Side-chain changes in a nanobody modeled against a Bacteroides HNH protein

The target is an HNH endonuclease signature motif containing protein from Bacteroides, possibly a single domain of it.

Target sequence: MKVDIDIYTEVKDCTYKDELYSVRDNGAVFRHAKDGHKPRKLDEQWLFGTKNEKTGYMTIGGHRVHIIVATAFHGSHDSKRDIVDHIDTNRCNNRPENLRWLTRLENALNNPATRKKNRIPMWR

Starting nanobody, numbered sequentially along the chain: QVQLQESGGGLVQAGSSLRLACAATGSIFILNVMGWYRQAPGKQRGMVAIISSQGVTGYADSVKGRFTISRDNAKNTVYLQMNSLKPEDTATYYCHAKLFVLLGGSLEVLYYWGQGTQVTVSS

Backbone model:
């Protein structure tokens, strides 16, 4: 199902890595330009980002969109919960209700490959 | 329609403070982002500070810790408190605003600029 970038109900703002973003609850981000004369190619427009084909994550200017969305809608991470997880495992679904902050341990236990490893007996 | 009016500029000595204000008139909506840009002679216009309607701020590295941006959403007014001014802060300071709108079923960004106010910092 294709998500319409213009269908949303809430916009929140955040700063992430010294960039100001406006963020829609459909997973779209708007990076505000710092140069009033010559904005960057991806500035000043609503985007879902570009899919990184190796990781499956959506990115904008080298930054992961799901982290930007989680920062805007769920606040900044604390020192223990610094991983953003896709609840439905779809790395392109960056709606805030599909995102949560996890610890590194919680993330490892939730990973299907890691769950298979953890089920293998250690006594052999 | 929407007009931005700056005030508070002037000539001051290094180490002094100034407070800029910019009032937006002609909008029934709270402007989504307001801010200040500056341009010195022979240089390109660059961001100084921006603030969203939710109070999220961004600053240029050259002004962090010295300048503070704030806004009053009810008045569509943005302020820039400039402390510890340096000669390199000399520039025309422009108020800027963005408004996200639906126009004919398409989402657009409308951009507004003030006419500028001069800040001159002498050594």
């Amino acid at each position: 199902m294709k998500v319409d970038i213009d269908i949303y109900t809430e916009v929140k703002d955040c700063t992430y890595k010294d960039e100001l973003y406006s963020v829609r609850d459909n997973g779209a981000v708007f990076r505000h330009a710092k140069d009033g004369h010559k904005p960057r190619k991806l500035d000043e427009q609503w985007l879902f980002g570009t899919k990184n084909e190796k990781t499956g994550y959506m990115t904008i200017g080298g930054h992961r969109v799901h982290i930007i969305v989680a920062t805007a809608f769920h606040g900044s991470h604390d020192s223990k919960r610094d991983i953003v997880d896709h609840i439905d495992t779809n790395r392109c679904n960056n709606r805030p209700e599909n995102l949560r902050w996890l610890t590194r341990l919680e993330n490892a236990l939730n990973n299907p490959a890691t769950r298979k490893k953890n089920r293998i007996p250690m006594w052999r | 329609q929407v007009q931005l009016q700056e005030s508070g500029g002037g000539l001051v000595q290094a180490g002094s403070s100034l407070r800029l204000a910019c009032a937006a008139t002609g909008s029934i909506f709270i402007l989504n982002v307001m801010g200040w840009y500056r341009q010195a002679p022979g240089k390109q216009r660059g961001m100084v500070a921006i603030i969203s309607s939710q109070g999220v701020t961004g600053y240029a590295d050259s002004v962090k810790g010295r300048f503070t941006i704030s806004r009053d959403n009810a008045k569509n007014t943005v302020y820039l408190q400039m402390n510890s001014l340096k000669p390199e802060d000399t520039a025309t300071y422009y108020c800027h605003a963005k408004l996200f709108v639906l126009l004919g079923g398409s989402l657009e960004v409308l951009y507004y600029w003030g006419q500028g106010t001069q800040v001159t910092v002498s050594s």

Every structure here is a computed model of the two proteins together, and every outcome is a prediction drawn from such models rather than a measurement.

The first mutant, K98Q with F100M in CDR3, had much weaker predicted binding than the starting design, which served as the reference. K98 had formed a salt bridge with target E44 and a hydrogen bond to H32, while F100 lay against target S22, F30 and W46. The mutant could not be placed reliably, but losing both a positive charge and an aromatic ring was a plausible cause.

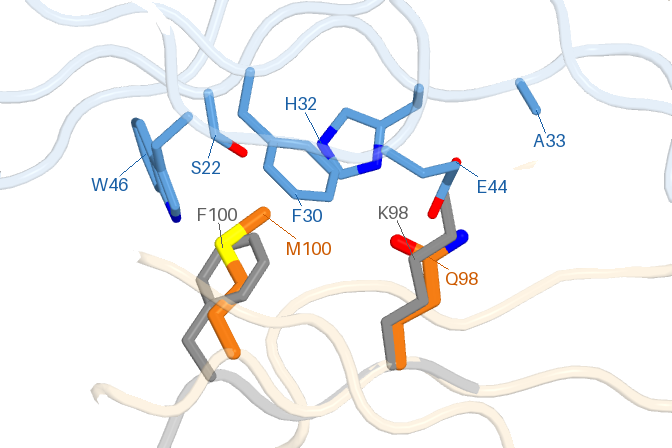
K98Q and F100M laid onto the reference pose near target F30, H32, E44 and W46, with old side chains gray, new ones orange and target residues blue. The close-ups each come from a single predicted structure, whose polar contacts are dashed; only those that persist from model to model count as bonds in the text.

Pairing K98Y with Y111K, also in CDR3, was predicted to be severely damaging. Both original residues had engaged target E44, Y111 through a hydrogen bond. No dependable complex emerged, which suggested that a lysine elsewhere in the loop could not simply stand in for K98.

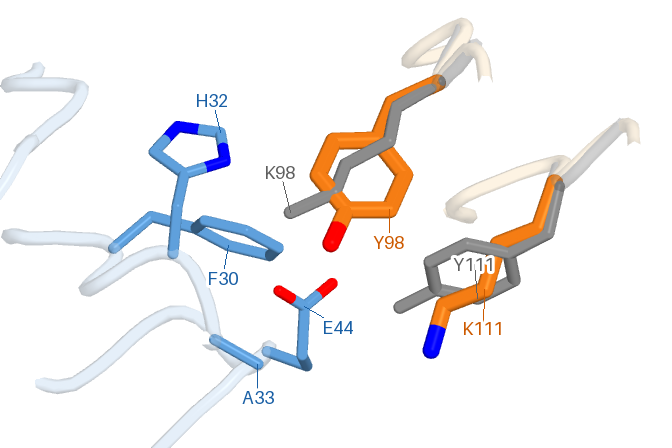
K98Y and Y111K laid onto the reference pose near target F30, H32 and E44.

S53N in CDR2, together with K98I and F100L, gave a large predicted loss. S53 had only grazed target D13, whereas isoleucine at 98 could not supply the salt bridge to E44. The binding mode was again unresolved, and the loss of K98 was the common thread so far.

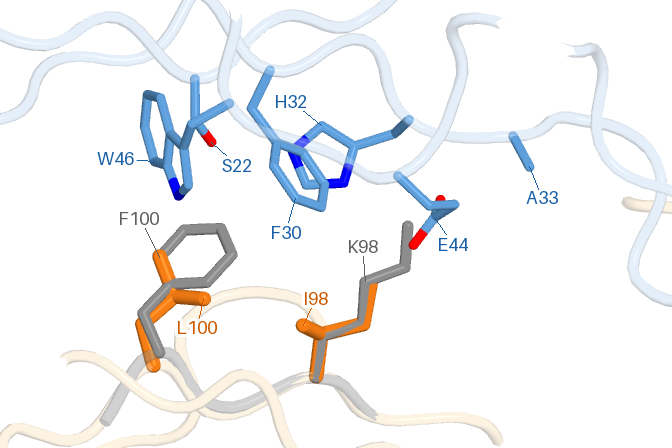
K98I and F100L laid onto the reference pose near target F30, H32, E44 and W46.

With I50L in CDR2 and L107Q in CDR3, predicted binding was much stronger. Residue 50 touched target L20 either way. L107 had rested on target D6, Y8 and R24, and glutamine kept the D6 contact while hydrogen bonding to R24. An amide probably suited this polar patch, though the two changes shared the credit. Both entered the reference.

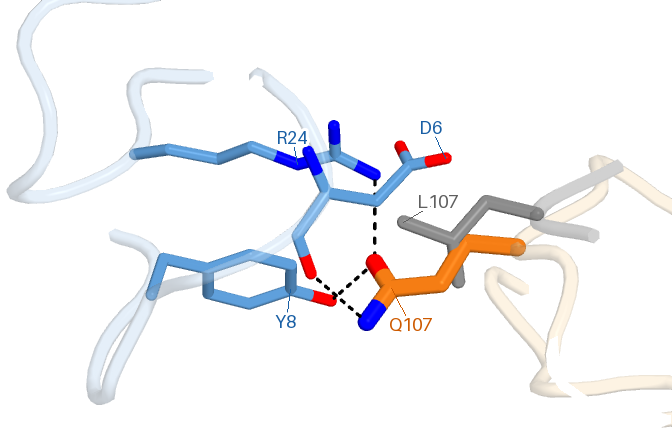
L107Q with target D6, Y8 and R24.

The CDR2 changes S52V and V56L underperformed badly in silico. S52 had hydrogen bonded to target D13, and V56 had fitted along target D13, C14, T15 and L20. There was no trustworthy model to inspect, but valine lacks the hydroxyl for that bond, and leucine may have crowded the strand.

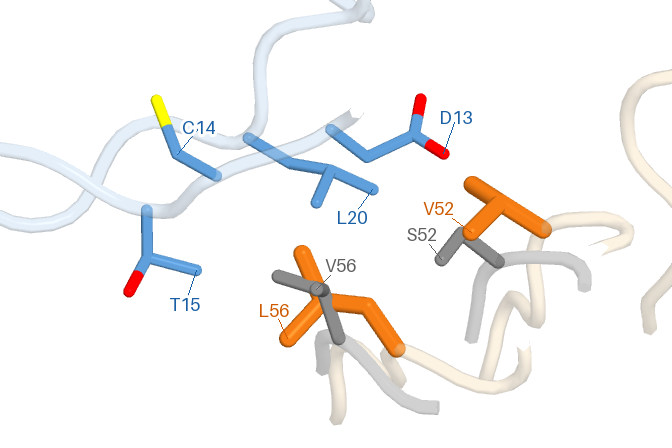
S52V and V56L with target D13, C14, T15 and L20.

S52T with the reversion Q107L was predicted to be neutral. Threonine preserved the hydrogen bond to target D13 and also reached L20, while leucine touched target R24 without bonding to it. A gain and a loss may have canceled, and the reference stayed as it was.

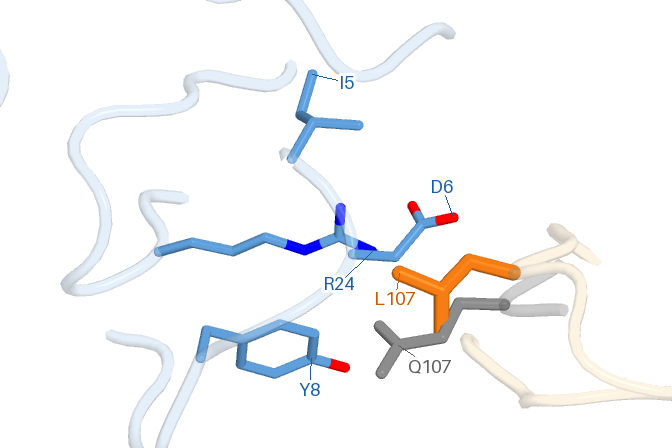
Q107L with target D6, Y8 and R24.

S52T was next combined with G58N in CDR2, and the pair was predicted to be beneficial. T52 again bridged target D13 and L20. Where glycine had made no lasting contact, N58 hydrogen bonded to the backbone of target D18 and leaned on L20. Fuller coverage of L20 may have helped, even though binder V33 and K98 drew back from target H32. This became the reference.

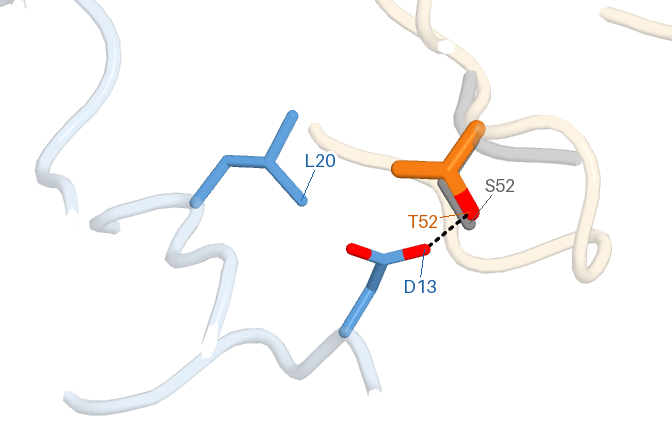
S52T with target D13 and L20.

Predicted binding was far weaker for T52Y with F100W, and no convincing pose was found. T52 had sat against target D13 and L20, and F100 against S22, F30 and W46. Either larger side chain could have overfilled its site.

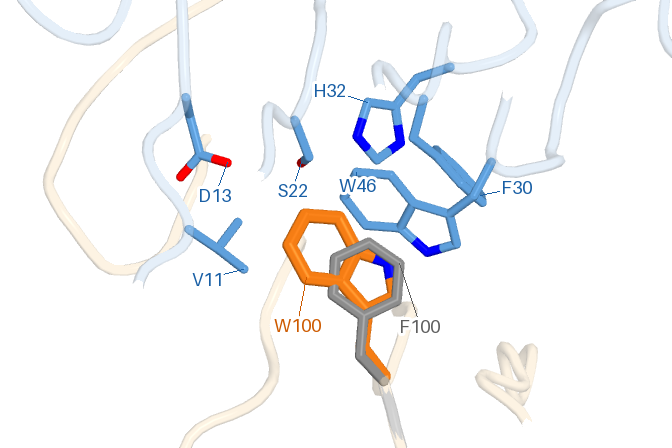
F100W laid onto the reference pose near target S22, F30, H32 and W46.

Q54L in CDR2 and G105I in CDR3 were predicted to be tolerated, with no gain, and were not kept. Q54 had hydrogen bonded to the backbone of target V11 and D13, while leucine retained only the contact with K12. I105 brushed target D6, where glycine had made no regular contact. The Q54 bonds therefore looked dispensable, at least in this pairing.

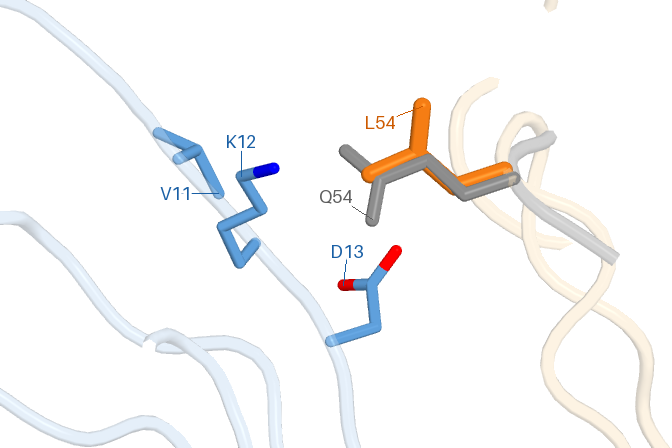
Q54L with target V11, K12 and D13.

Reverting through L50I and Q107L produced a predicted loss. Residue 50 still met target L20. Q107 had been hydrogen bonding to target Y8 and R24 in this reference, whereas leucine merely lay against Y8 and W46. The missing bonds were the more visible explanation, although the shape of residue 50 could also have mattered.

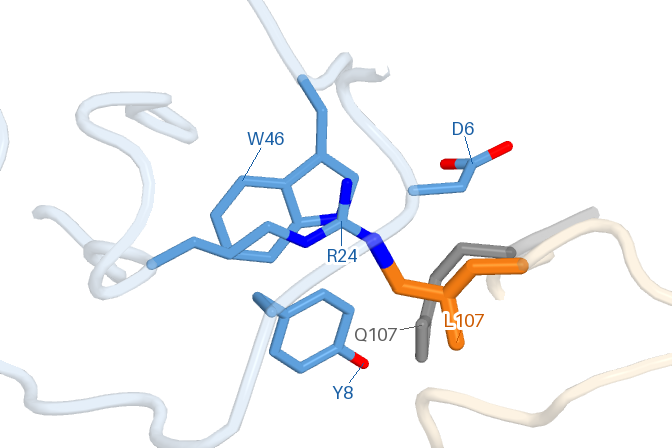
Q107L with target D6, Y8, R24 and W46.

The mutant carrying N58Y, F100Y and Q107M was predicted to be strongly deleterious. Y58 kept the bond to the target D18 backbone and spread onto E19 and K34, but binder T57 lost its backbone hydrogen bond to target T15. Y100 bonded to target S22 and stayed on W46 while leaving F30. M107 touched target Y8 and R24 without hydrogen bonding. The new contacts apparently did not make up for those displaced.

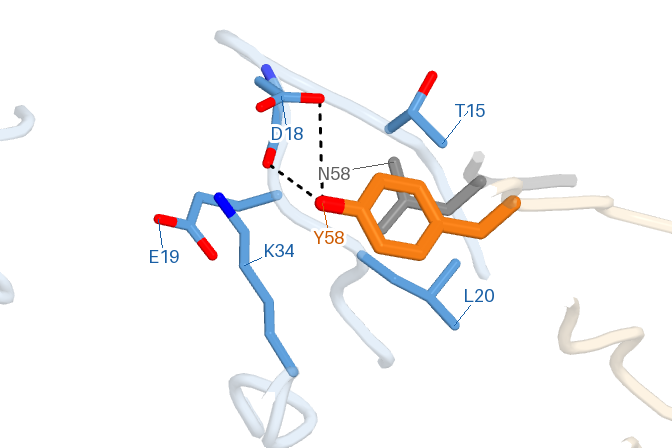
N58Y with target T15, D18, E19, L20 and K34.

L50Y and F100L, joined by S106P in CDR3, also underperformed by a wide margin in silico, with no settled binding mode. Tyrosine may have been too bulky for the place L50 held against target L20, and leucine removed the ring beside target F30 and W46. S106 had no consistent target contact, but proline could have distorted the loop.

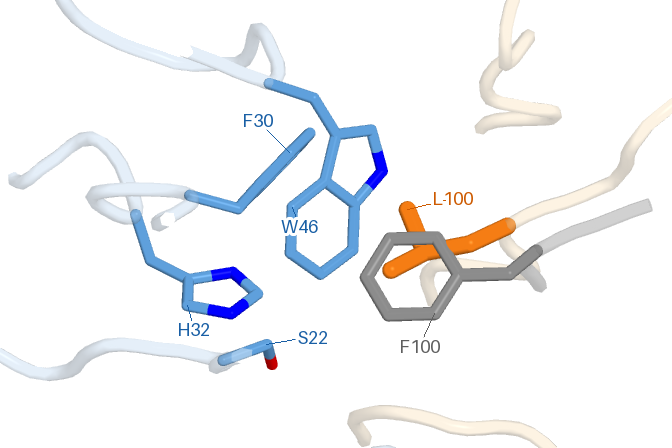
F100L laid onto the reference pose near target S22, F30, H32 and W46.

T52S with Q107L made predicted binding weaker. Serine kept the hydrogen bond to target D13 but no longer reached L20, and leucine only skimmed target D6, Y8 and R24. Added contacts from binder V33 and V56 did not appear to compensate.

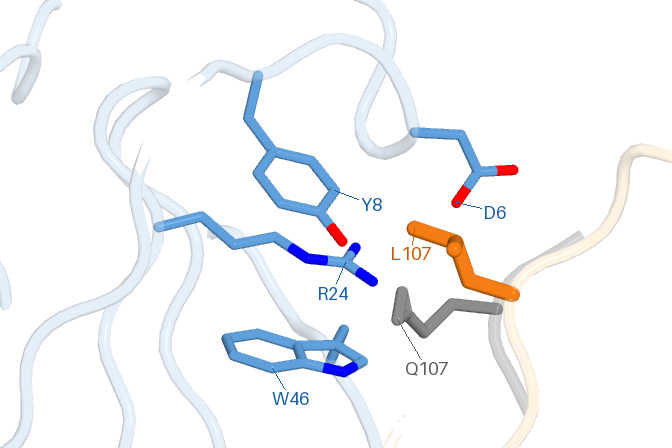
Q107L with target D6, Y8, R24 and W46.

F100L with S106T was predicted to be neutral and was not carried forward. L100 gave up target S22 but held F30 and W46, and residue 106 remained uninvolved. Binder N58 and Q107 picked up hydrogen bonds to target D18 and W46, respectively. Leucine could thus serve at 100, pointing suspicion at its companion changes in the earlier F100L mutants.

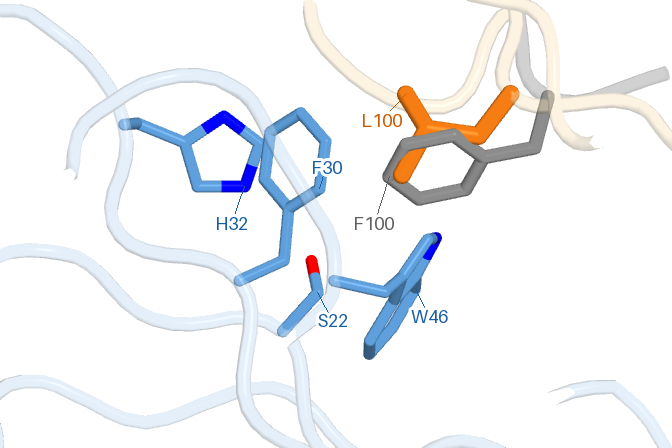
F100L with target S22, F30, H32 and W46.

V33S in CDR1 with N58K brought a large predicted loss. Residue 33 made only glancing contact with target H32 in either form. K58 kept the backbone bond to target D18 and added a salt bridge to it, but came close to the like charge of target K34. As with Y58, the bond between binder T57 and target T15 disappeared, hinting that large residues at 58 disturbed this strand contact.

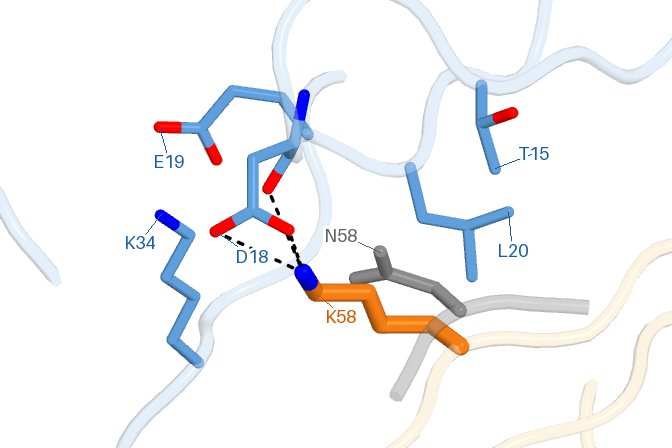
N58K with target T15, D18, E19, L20 and K34.

For T52S with S106R, predicted binding was essentially unchanged, and the reference stood. S52 again kept target D13 and lost L20, while R106 only just reached target D6. Binder V33 and K98 settled onto target H32, and V56 onto T15. Comparison with the T52S and Q107L mutant suggested that glutamine at 107 mattered more than the methyl group at 52.

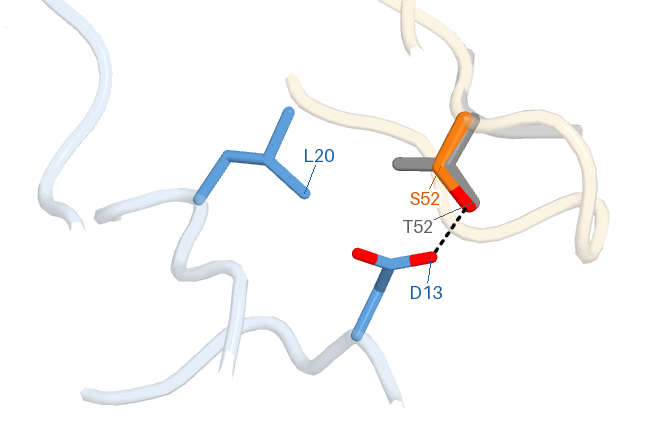
T52S with target D13 and L20.

The CDR3 changes V101A, V109T and Y111F together outperformed the reference in silico. Residue 101 had no persistent target contact before or after, and T109 lay on target F30 as valine had. F111 stayed against target E44 but lost the hydrogen bond. Elsewhere, binder V33 regained target H32, and framework R45 gained a hydrogen bond to target H37. The changed residues' own contacts did not explain the gain, and all three were kept.

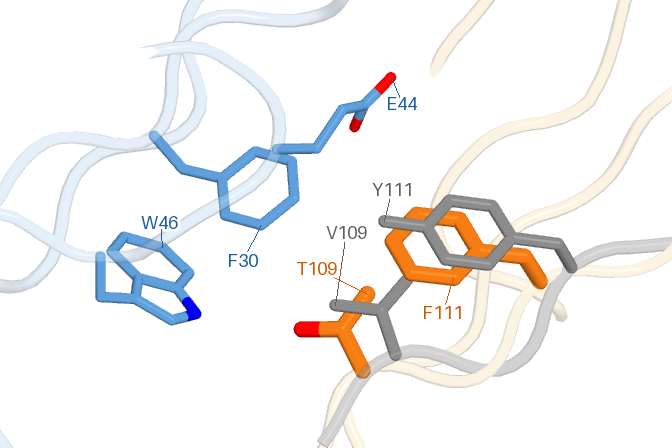
V109T and Y111F with target F30, E44 and W46.

That mutant was the best overall, with a confidently modeled interface and much stronger predicted binding than the start. It carried I50L, S52T, G58N, V101A, L107Q, V109T and Y111F.

Final sequence: QVQLQESGGGLVQAGSSLRLACAATGSIFILNVMGWYRQAPGKQRGMVALITSQGVTNYADSVKGRFTISRDNAKNTVYLQMNSLKPEDTATYYCHAKLFALLGGSQETLFYWGQGTQVTVSS

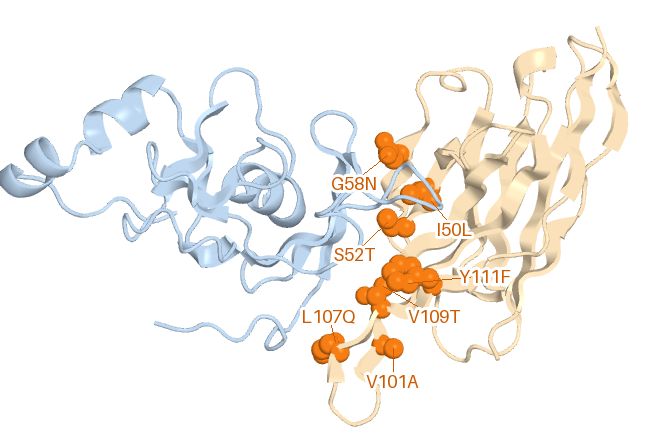
The whole final complex, with the target pale blue, the binder pale orange and side chains that differ from the start as orange spheres.

In CDR3, the predictions favored lysine at 98, facing target E44 and H32. Every mutant lacking it fared far worse, though each had other changes too. They favored a hydrophobic residue at 100 against target F30 and W46, with phenylalanine retained and leucine tolerated, and glutamine at 107 for the polar patch of target D6, Y8 and R24. Phenylalanine sufficed at 111, and position 106 accepted threonine or arginine.

In CDR2, they favored leucine at 50 and valine at 56 around target L20, a small hydroxyl-bearing residue at 52 for target D13, and asparagine at 58, which left the backbone bond from T57 to target T15 intact. The framework also contributed, with Y37, R45 and M47 holding the target loop from A33 to H37 and K64 pairing with target D18, although those positions were never varied.

The changes to avoid, judged from combined mutants, were removing the charge at 98 or the hydroxyl at 52, placing bulky residues at 50, 52 or 58, and enlarging F100. The predictions favored modest side chains that matched the local chemistry and preserved the existing backbone contacts.